Engineer: The target is a STAS/SEC14 domain-containing protein from Sphingomonadales.

Target sequence: MEQLERTQEIRTDRAHSELHFTIGGFWTLETMRKFLDELAKAATPFIKARETFSALGDLRHFVPQDRETADAIRQSLLLAQTNGLTRFAVVSESSLVRMQYRRITSGLDVEFFDTPSDAEEWLRTARAP

Starting nanobody sequence: EVQLVESGGGLVQPGGSLRLSCAASGFEIDYYYMSWVRQAPGKGLEWIGRIDLLGDAEYNPSLKSLVTISRDNSKNTLYLQMNSLRAEDTATYYCAKVYWFTLDPGDISGMEYWGQGTTVTVSS

Predicted structure:
Amino acid sequence: MEQLERTQEIRTDRAHSELHFTIGGFWTLETMRKFLDELAKAATPFIKARETFSALGDLRHFVPQDRETADAIRQSLLLAQTNGLTRFAVVSESSLVRMQYRRITSGLDVEFFDTPSDAEEWLRTARAP
Amino acid sequence: EVQLVESGGGLVQPGGSLRLSCAASGFEIDYYYMSWVRQAPGKGLEWIGRIDLLGDAEYNPSLKSLVTISRDNSKNTLYLQMNSLRAEDTATYYCAKVYWFTLDPGDISGMEYWGQGTTVTVSS
């Protein structure tokens, strides 16, 4: 699908200063705006503490989005960077999703992975003093 | 439910000062960007300024010297202090809850909820 409908999940890992999310399916600009607000709310504890944080996006069920929605995602990432986002790991094997996200993430410290475990390892390697 | 209620408007003399309030309910104002906008009679909306989660504000350059945005998180209330008021500052003033992703603070489409407005009249 494999998934015809929108899916979303957000969690935080305070021990590693990480924001994790999963998104799948098709989105409209309005549904993406609401999700991006929820994601930002989850990041607020880091921002209020003036702490840097990293993010992991599980996009294995996500599909390429229209230009307006992709632009909203990029604007959210630029604001997150201003507010302490240091690294963003993207999990997707889709060449189309990776191509769109390369454009969305241009100029940011972002890497692409096939599995969540490889993404987590990368995020945490950079934190070694 | 989300509600924003502006107050503190009224008649003020040129050169005077006024502080407007925006009482919020249904959400915590320090978890979102909040904006002030105004609309003079017969004119379009004009962005005044935006305050971020940390309390840092940015302003429309044309109004920067005349206004200060602040908030009191314990009262869940946003403020707009206006000084050296002129006749052209006569307008209805609105506060708004802003979508987090909005980089352009003057972008009206980035504002999710609005108050009903409070009217300021600057006249001798």

Analyst: All structures and binding effects here are predictions rather than measurements, and they may be mistaken.

Engineer: Numbering each chain sequentially, what does Phe101→Glu in the binder's CDR3 do?

Analyst: It scores level with the start, which remains the working design. Phe101 rests against target Arg33, Leu36 and Ser76. Glutamate trades Leu36 for Ala72 and forms a salt bridge with Arg33, while binder Trp100 picks up target Ser76. The charge pairing may offset the lost hydrophobic contact.

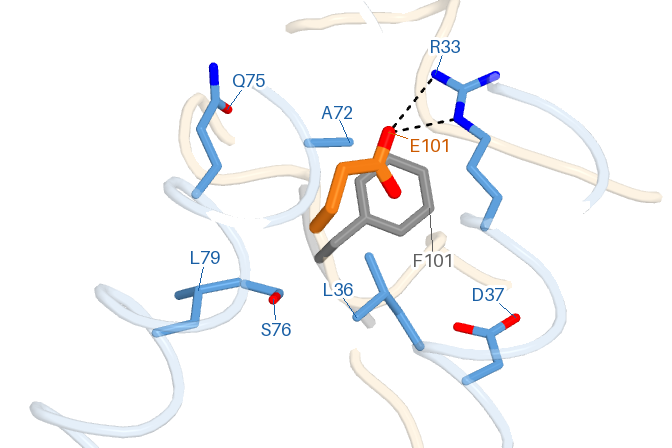
Phe101→Glu, with the old side chain gray, the new one orange, and target residues including Arg33, Leu36, Ala72 and Ser76 blue. Only one of the repeated predictions is pictured each time, with dashes for its possible hydrogen bonds; only those that persist from model to model count as bonds in the text.

Engineer: What about Tyr99→Lys in the same loop?

Analyst: That is expected to hurt. Tyr99 lies against target Arg33 and Asp37. Lysine might pair with the aspartate, but it also removes a broad ring and could be repelled by the arginine. The variant has no reliable pose, so this is only inference.

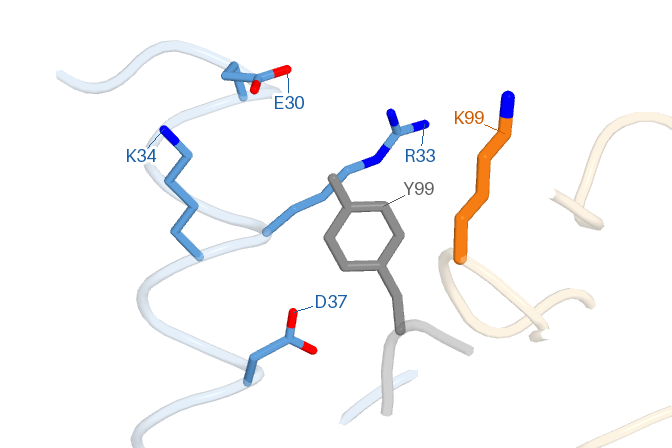
Tyr99→Lys beside target Glu30, Arg33, Lys34 and Asp37.

Engineer: How does Phe101→Tyr fare?

Analyst: It underperforms the working design in silico. The replacement adds only a hydroxyl to the ring that meets target Arg33, Leu36 and Ser76. That group may lack room or a partner, but the modelled placement is too uncertain to tell.

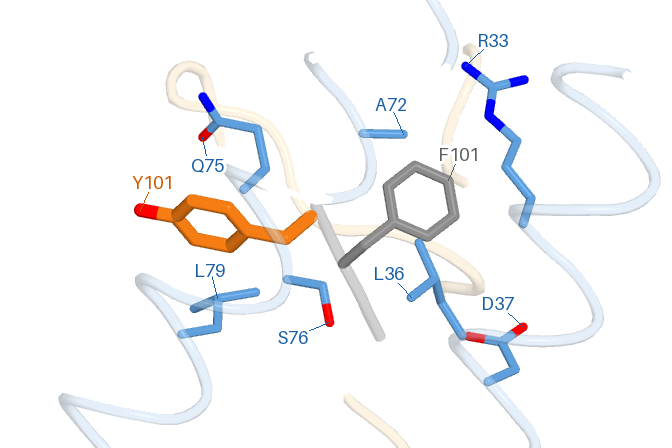
Phe101→Tyr laid onto the earlier design's pose, near target Arg33, Leu36 and Ser76.

Engineer: And the pair Tyr31→Leu/Glu112→Ser?

Analyst: Predicted binding is essentially unchanged, so neither is kept. In CDR1, leucine touches target Lys41 and Thr44 just as tyrosine does. In CDR3, serine removes a negative charge near target Asp37 but makes no lasting contact. Both effects may be small, or they may cancel.

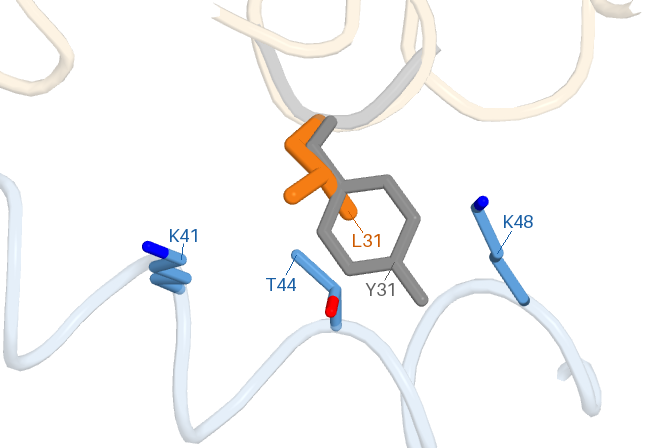
Tyr31→Leu with target Lys41, Thr44 and Lys48.

Engineer: What happens with Phe101→Met?

Analyst: It is predicted to diminish binding. Methionine is hydrophobic but flexible, and may be a poor substitute for a flat ring against target Arg33, Leu36 and Ser76. Its own contacts cannot be assigned with confidence.

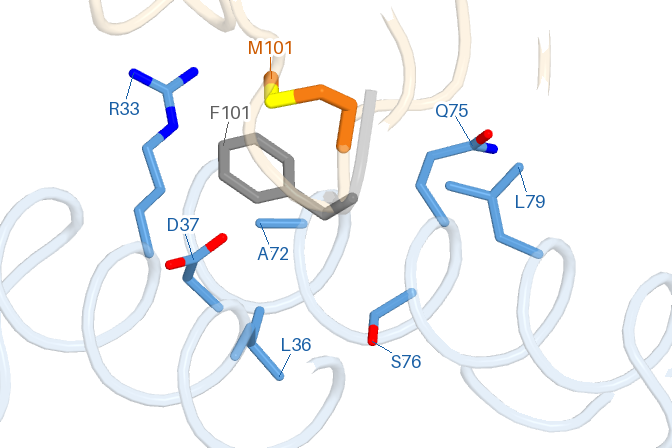
Phe101→Met among target residues including Arg33, Leu36 and Ser76.

Engineer: What does Trp100→Gly do in CDR3?

Analyst: It is predicted to destabilize the complex. Tryptophan spans target Ala40, Ile47 and Asn83. Glycine removes that side chain and frees the backbone, and no dependable pose emerges. In this working design, either the lost packing or the extra flexibility could be responsible.

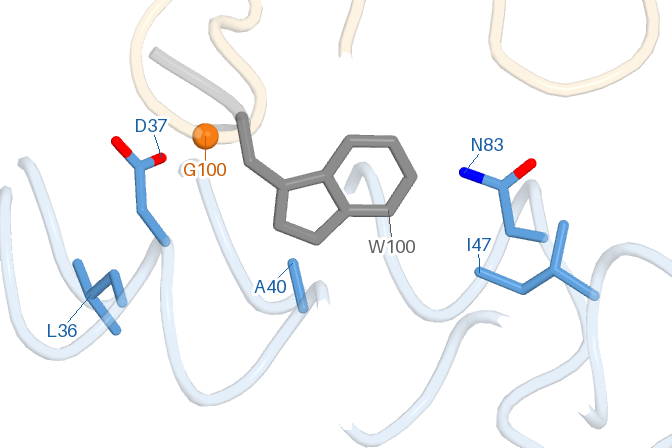
Trp100→Gly overlaid on the earlier design's pose, with target Ala40, Ile47 and Asn83.

Engineer: How about Phe101→Leu?

Analyst: It scores below the working design, with no clear position against the Arg33, Leu36 and Ser76 patch that phenylalanine covers on the target. Since leucine, methionine and tyrosine all fall short while glutamate holds level, hydrophobicity or aromaticity alone seems insufficient. The site may reward either phenylalanine's particular fit or a charge pairing with Arg33.

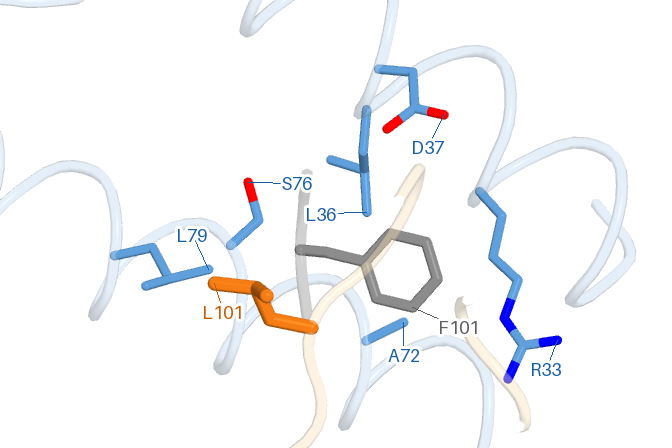
Phe101→Leu placed on the earlier design's pose, near target Arg33, Leu36 and Ser76.

Engineer: In CDR2, what comes of Leu54→Ile?

Analyst: The replacement is expected to hurt. Leu54 leans on target Lys48. Isoleucine is the same size but branches closer to the backbone, which might disturb the loop, though there is no trustworthy pose to support that.

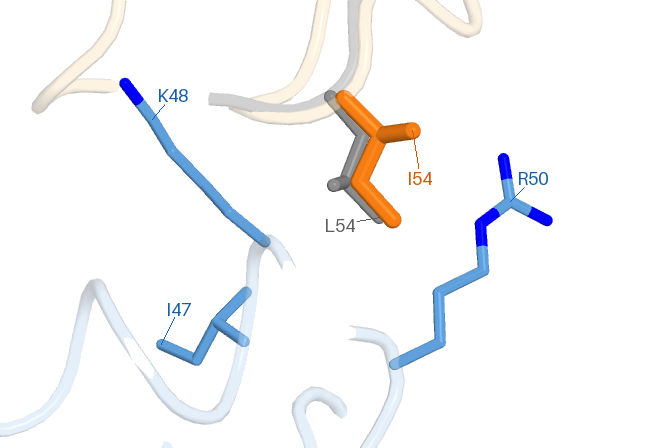
Leu54→Ile next to target Ile47, Lys48 and Arg50.

Engineer: And Trp100→Lys?

Analyst: It underperforms in silico. A charged, flexible chain replaces the ring system that meets target Ala40, Ile47 and Asn83. That partly nonpolar surface plausibly offers little to a positive charge, although where the lysine sits is unresolved.

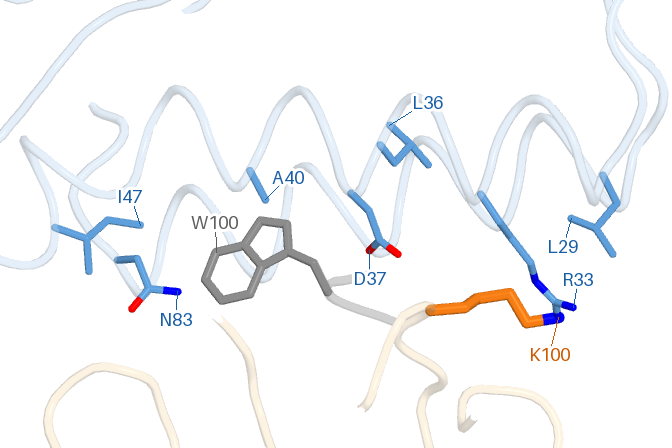
Trp100→Lys laid onto the earlier design's pose, with target Asp37, Ala40, Ile47 and Asn83.

Engineer: What is the result for Trp100→Tyr?

Analyst: It is predicted to diminish binding, and its geometry is uncertain. The smaller ring may not reproduce tryptophan's reach across target Ala40, Ile47 and Asn83. The starting sequence is still the working design.

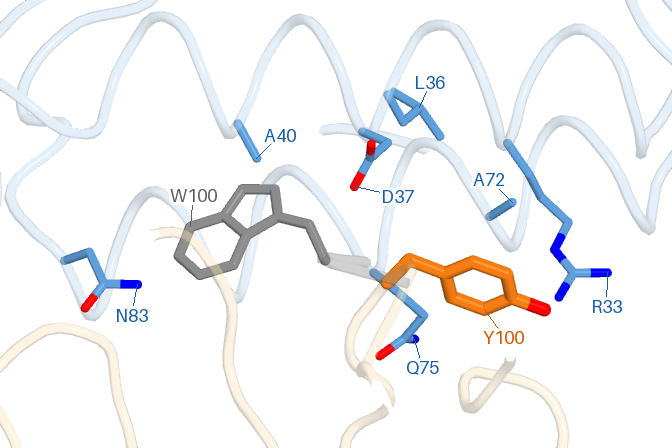
Trp100→Tyr with target residues including Asp37, Ala40 and Asn83.

Engineer: Further along CDR3, how does Leu103→Tyr do?

Analyst: It scores far above the start and becomes the working design. Like leucine, tyrosine lies against Leu78 and Leu79 on a target helix, and its broader ring may cover them better. Meanwhile, binder Trp100 loses target Ile47, and binder Phe101 loses target Leu36 and Ser76. The contacts alone don't explain so large a gain.

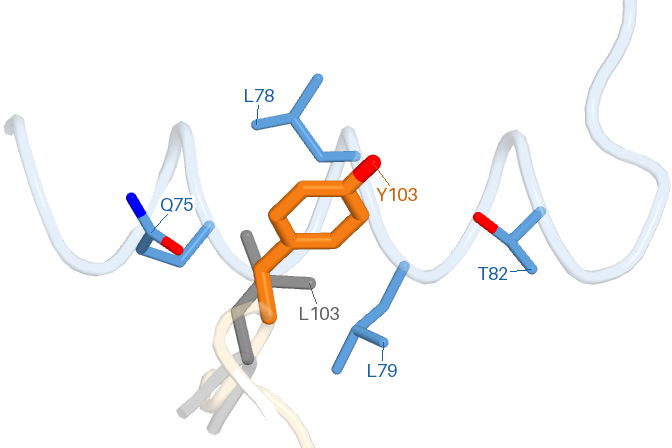
Leu103→Tyr beside target Gln75, Leu78, Leu79 and Thr82.

Engineer: With Tyr103 in place, what does Tyr31→Asp do?

Analyst: It is predicted to boost binding and is carried forward. Going into this trial, Tyr31 touches target Thr44 and Lys48. Aspartate instead forms a salt bridge with Lys48, which binder Asp30 also engages. Leucine here brings no gain in the earlier paired trial, which fits the idea that complementary charge is what helps.

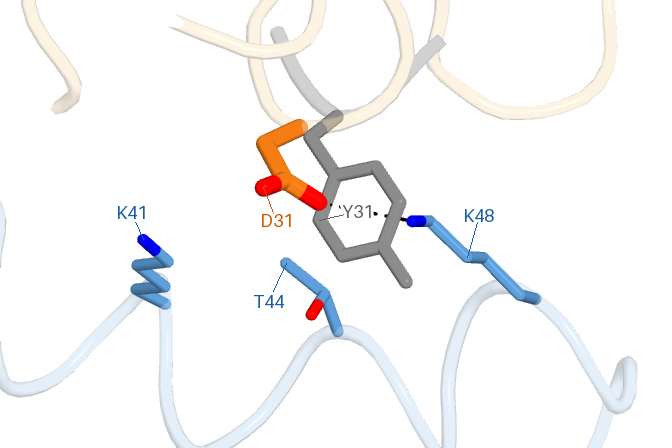
Tyr31→Asp near target Lys41, Thr44 and Lys48.

Engineer: What about Asp30→Glu/Arg50→Ser, in the binder's CDR1 and CDR2?

Analyst: The pair is predicted to destabilize the complex severely and is dropped. Beforehand, Asp30 sits against target Lys48 in a salt bridge, while binder Arg50 only grazes target Leu79. Afterwards the binder cannot be placed reliably. The longer glutamate might misalign the bridge, or the arginine might support the binder's own loops; this trial cannot separate the two.

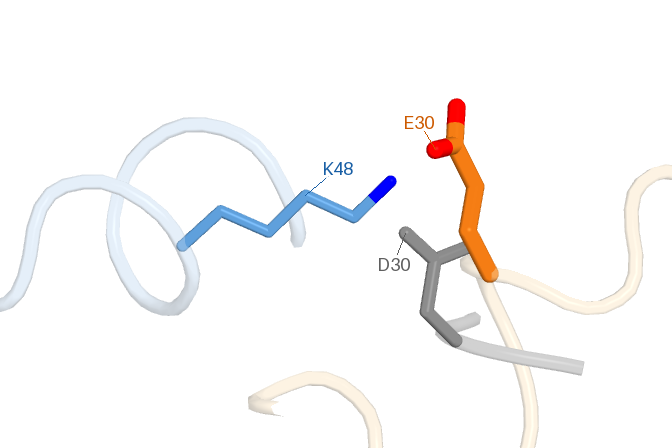
Asp30→Glu with target Lys48.

Engineer: How does Tyr103→Leu compare with the working design?

Analyst: It scores below it, so Tyr103 stays. Tyrosine now reaches target Gln75 as well as Leu78 and Leu79, whereas leucine meets only the leucines. Elsewhere, binder Lys97 gains a salt bridge to target Asp37, binder Glu112 brings a like charge near that aspartate, and binder Phe101 loses target Ala72. Both directions of this swap suggest that the larger ring suits the helix better.

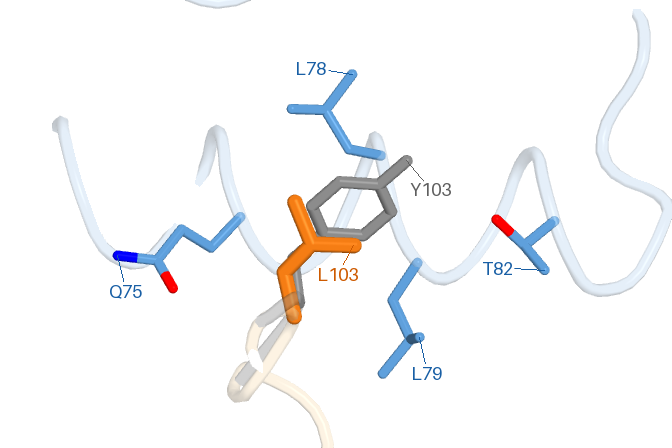
Tyr103→Leu beside target Gln75, Leu78, Leu79 and Thr82.

Engineer: And Ile29→Phe/Trp100→Gly?

Analyst: Together they outperform the working design in silico, and both are kept. Position 29 in CDR1 has no persistent target contact before or after. Glycine gives up tryptophan's packing against target Asp37, Ala40, Ile47, Leu79 and Asn83, but retains the backbone hydrogen bond to Asp37. Binder Asp31, Tyr99 and Phe101 gain contacts with target Thr44, Arg33 and Leu36 respectively, while binder Leu54 loses target Lys48 and Phe101 loses target Ala72.

The loops may be settling differently. Glycine alone is expected to hurt the starting design, so the difference could come from Phe29 or from the Asp31 and Tyr103 background. Neither replacement can take the credit alone.

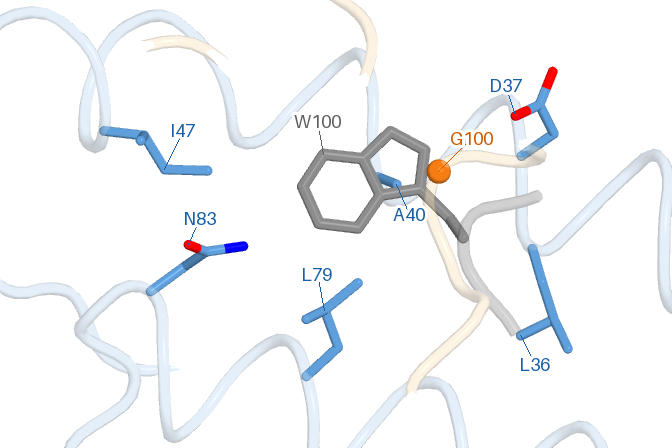
Trp100→Gly with target Asp37, Ala40, Ile47, Leu79 and Asn83.

Engineer: Which design ranks highest overall?

Analyst: The one carrying Ile29→Phe/Tyr31→Asp/Trp100→Gly/Leu103→Tyr. It scores far above the start, and its interface is predicted with confidence.

Its sequence: EVQLVESGGGLVQPGGSLRLSCAASGFEFDDYYMSWVRQAPGKGLEWIGRIDLLGDAEYNPSLKSLVTISRDNSKNTLYLQMNSLRAEDTATYYCAKVYGFTYDPGDISGMEYWGQGTTVTVSS

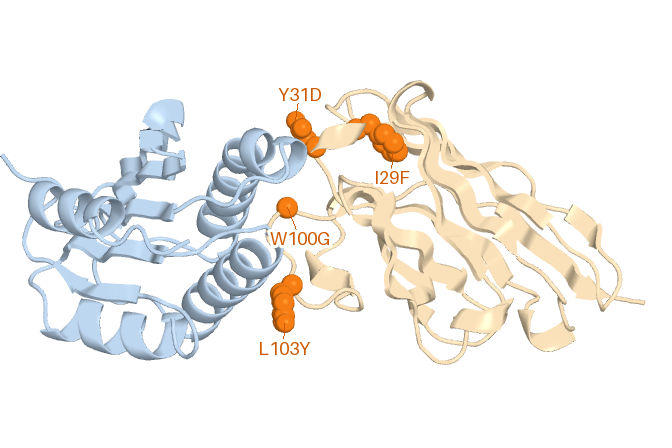
The whole final complex, with the target pale blue, the binder pale orange, and side chains that differ from the start as orange spheres.

Engineer: What does this target want from a binder?

Analyst: The predictions favor tyrosine at binder position 103, covering target Gln75, Leu78 and Leu79, and short acidic side chains at 30 and 31, pairing with target Lys48. They favor keeping the rings of Tyr99 and Phe101 against the target helix bearing Arg33 and Asp37, although glutamate is tolerated at 101 in the starting design. Binder Leu53 and Leu54 add packing around target Thr44, Ile47 and Arg50, and binder Tyr33 meets target Leu79 and Asn83.

Position 100 depends on context: tryptophan is preferred at the start, while the top design combines glycine with Phe29. The predictions disfavor lysine at 99, lysine or tyrosine at 100, tyrosine, methionine or leucine at 101, isoleucine at 54, and especially the binder pair Asp30→Glu/Arg50→Ser. Several of these look conservative, so side-chain shape appears to matter here as well as chemical class.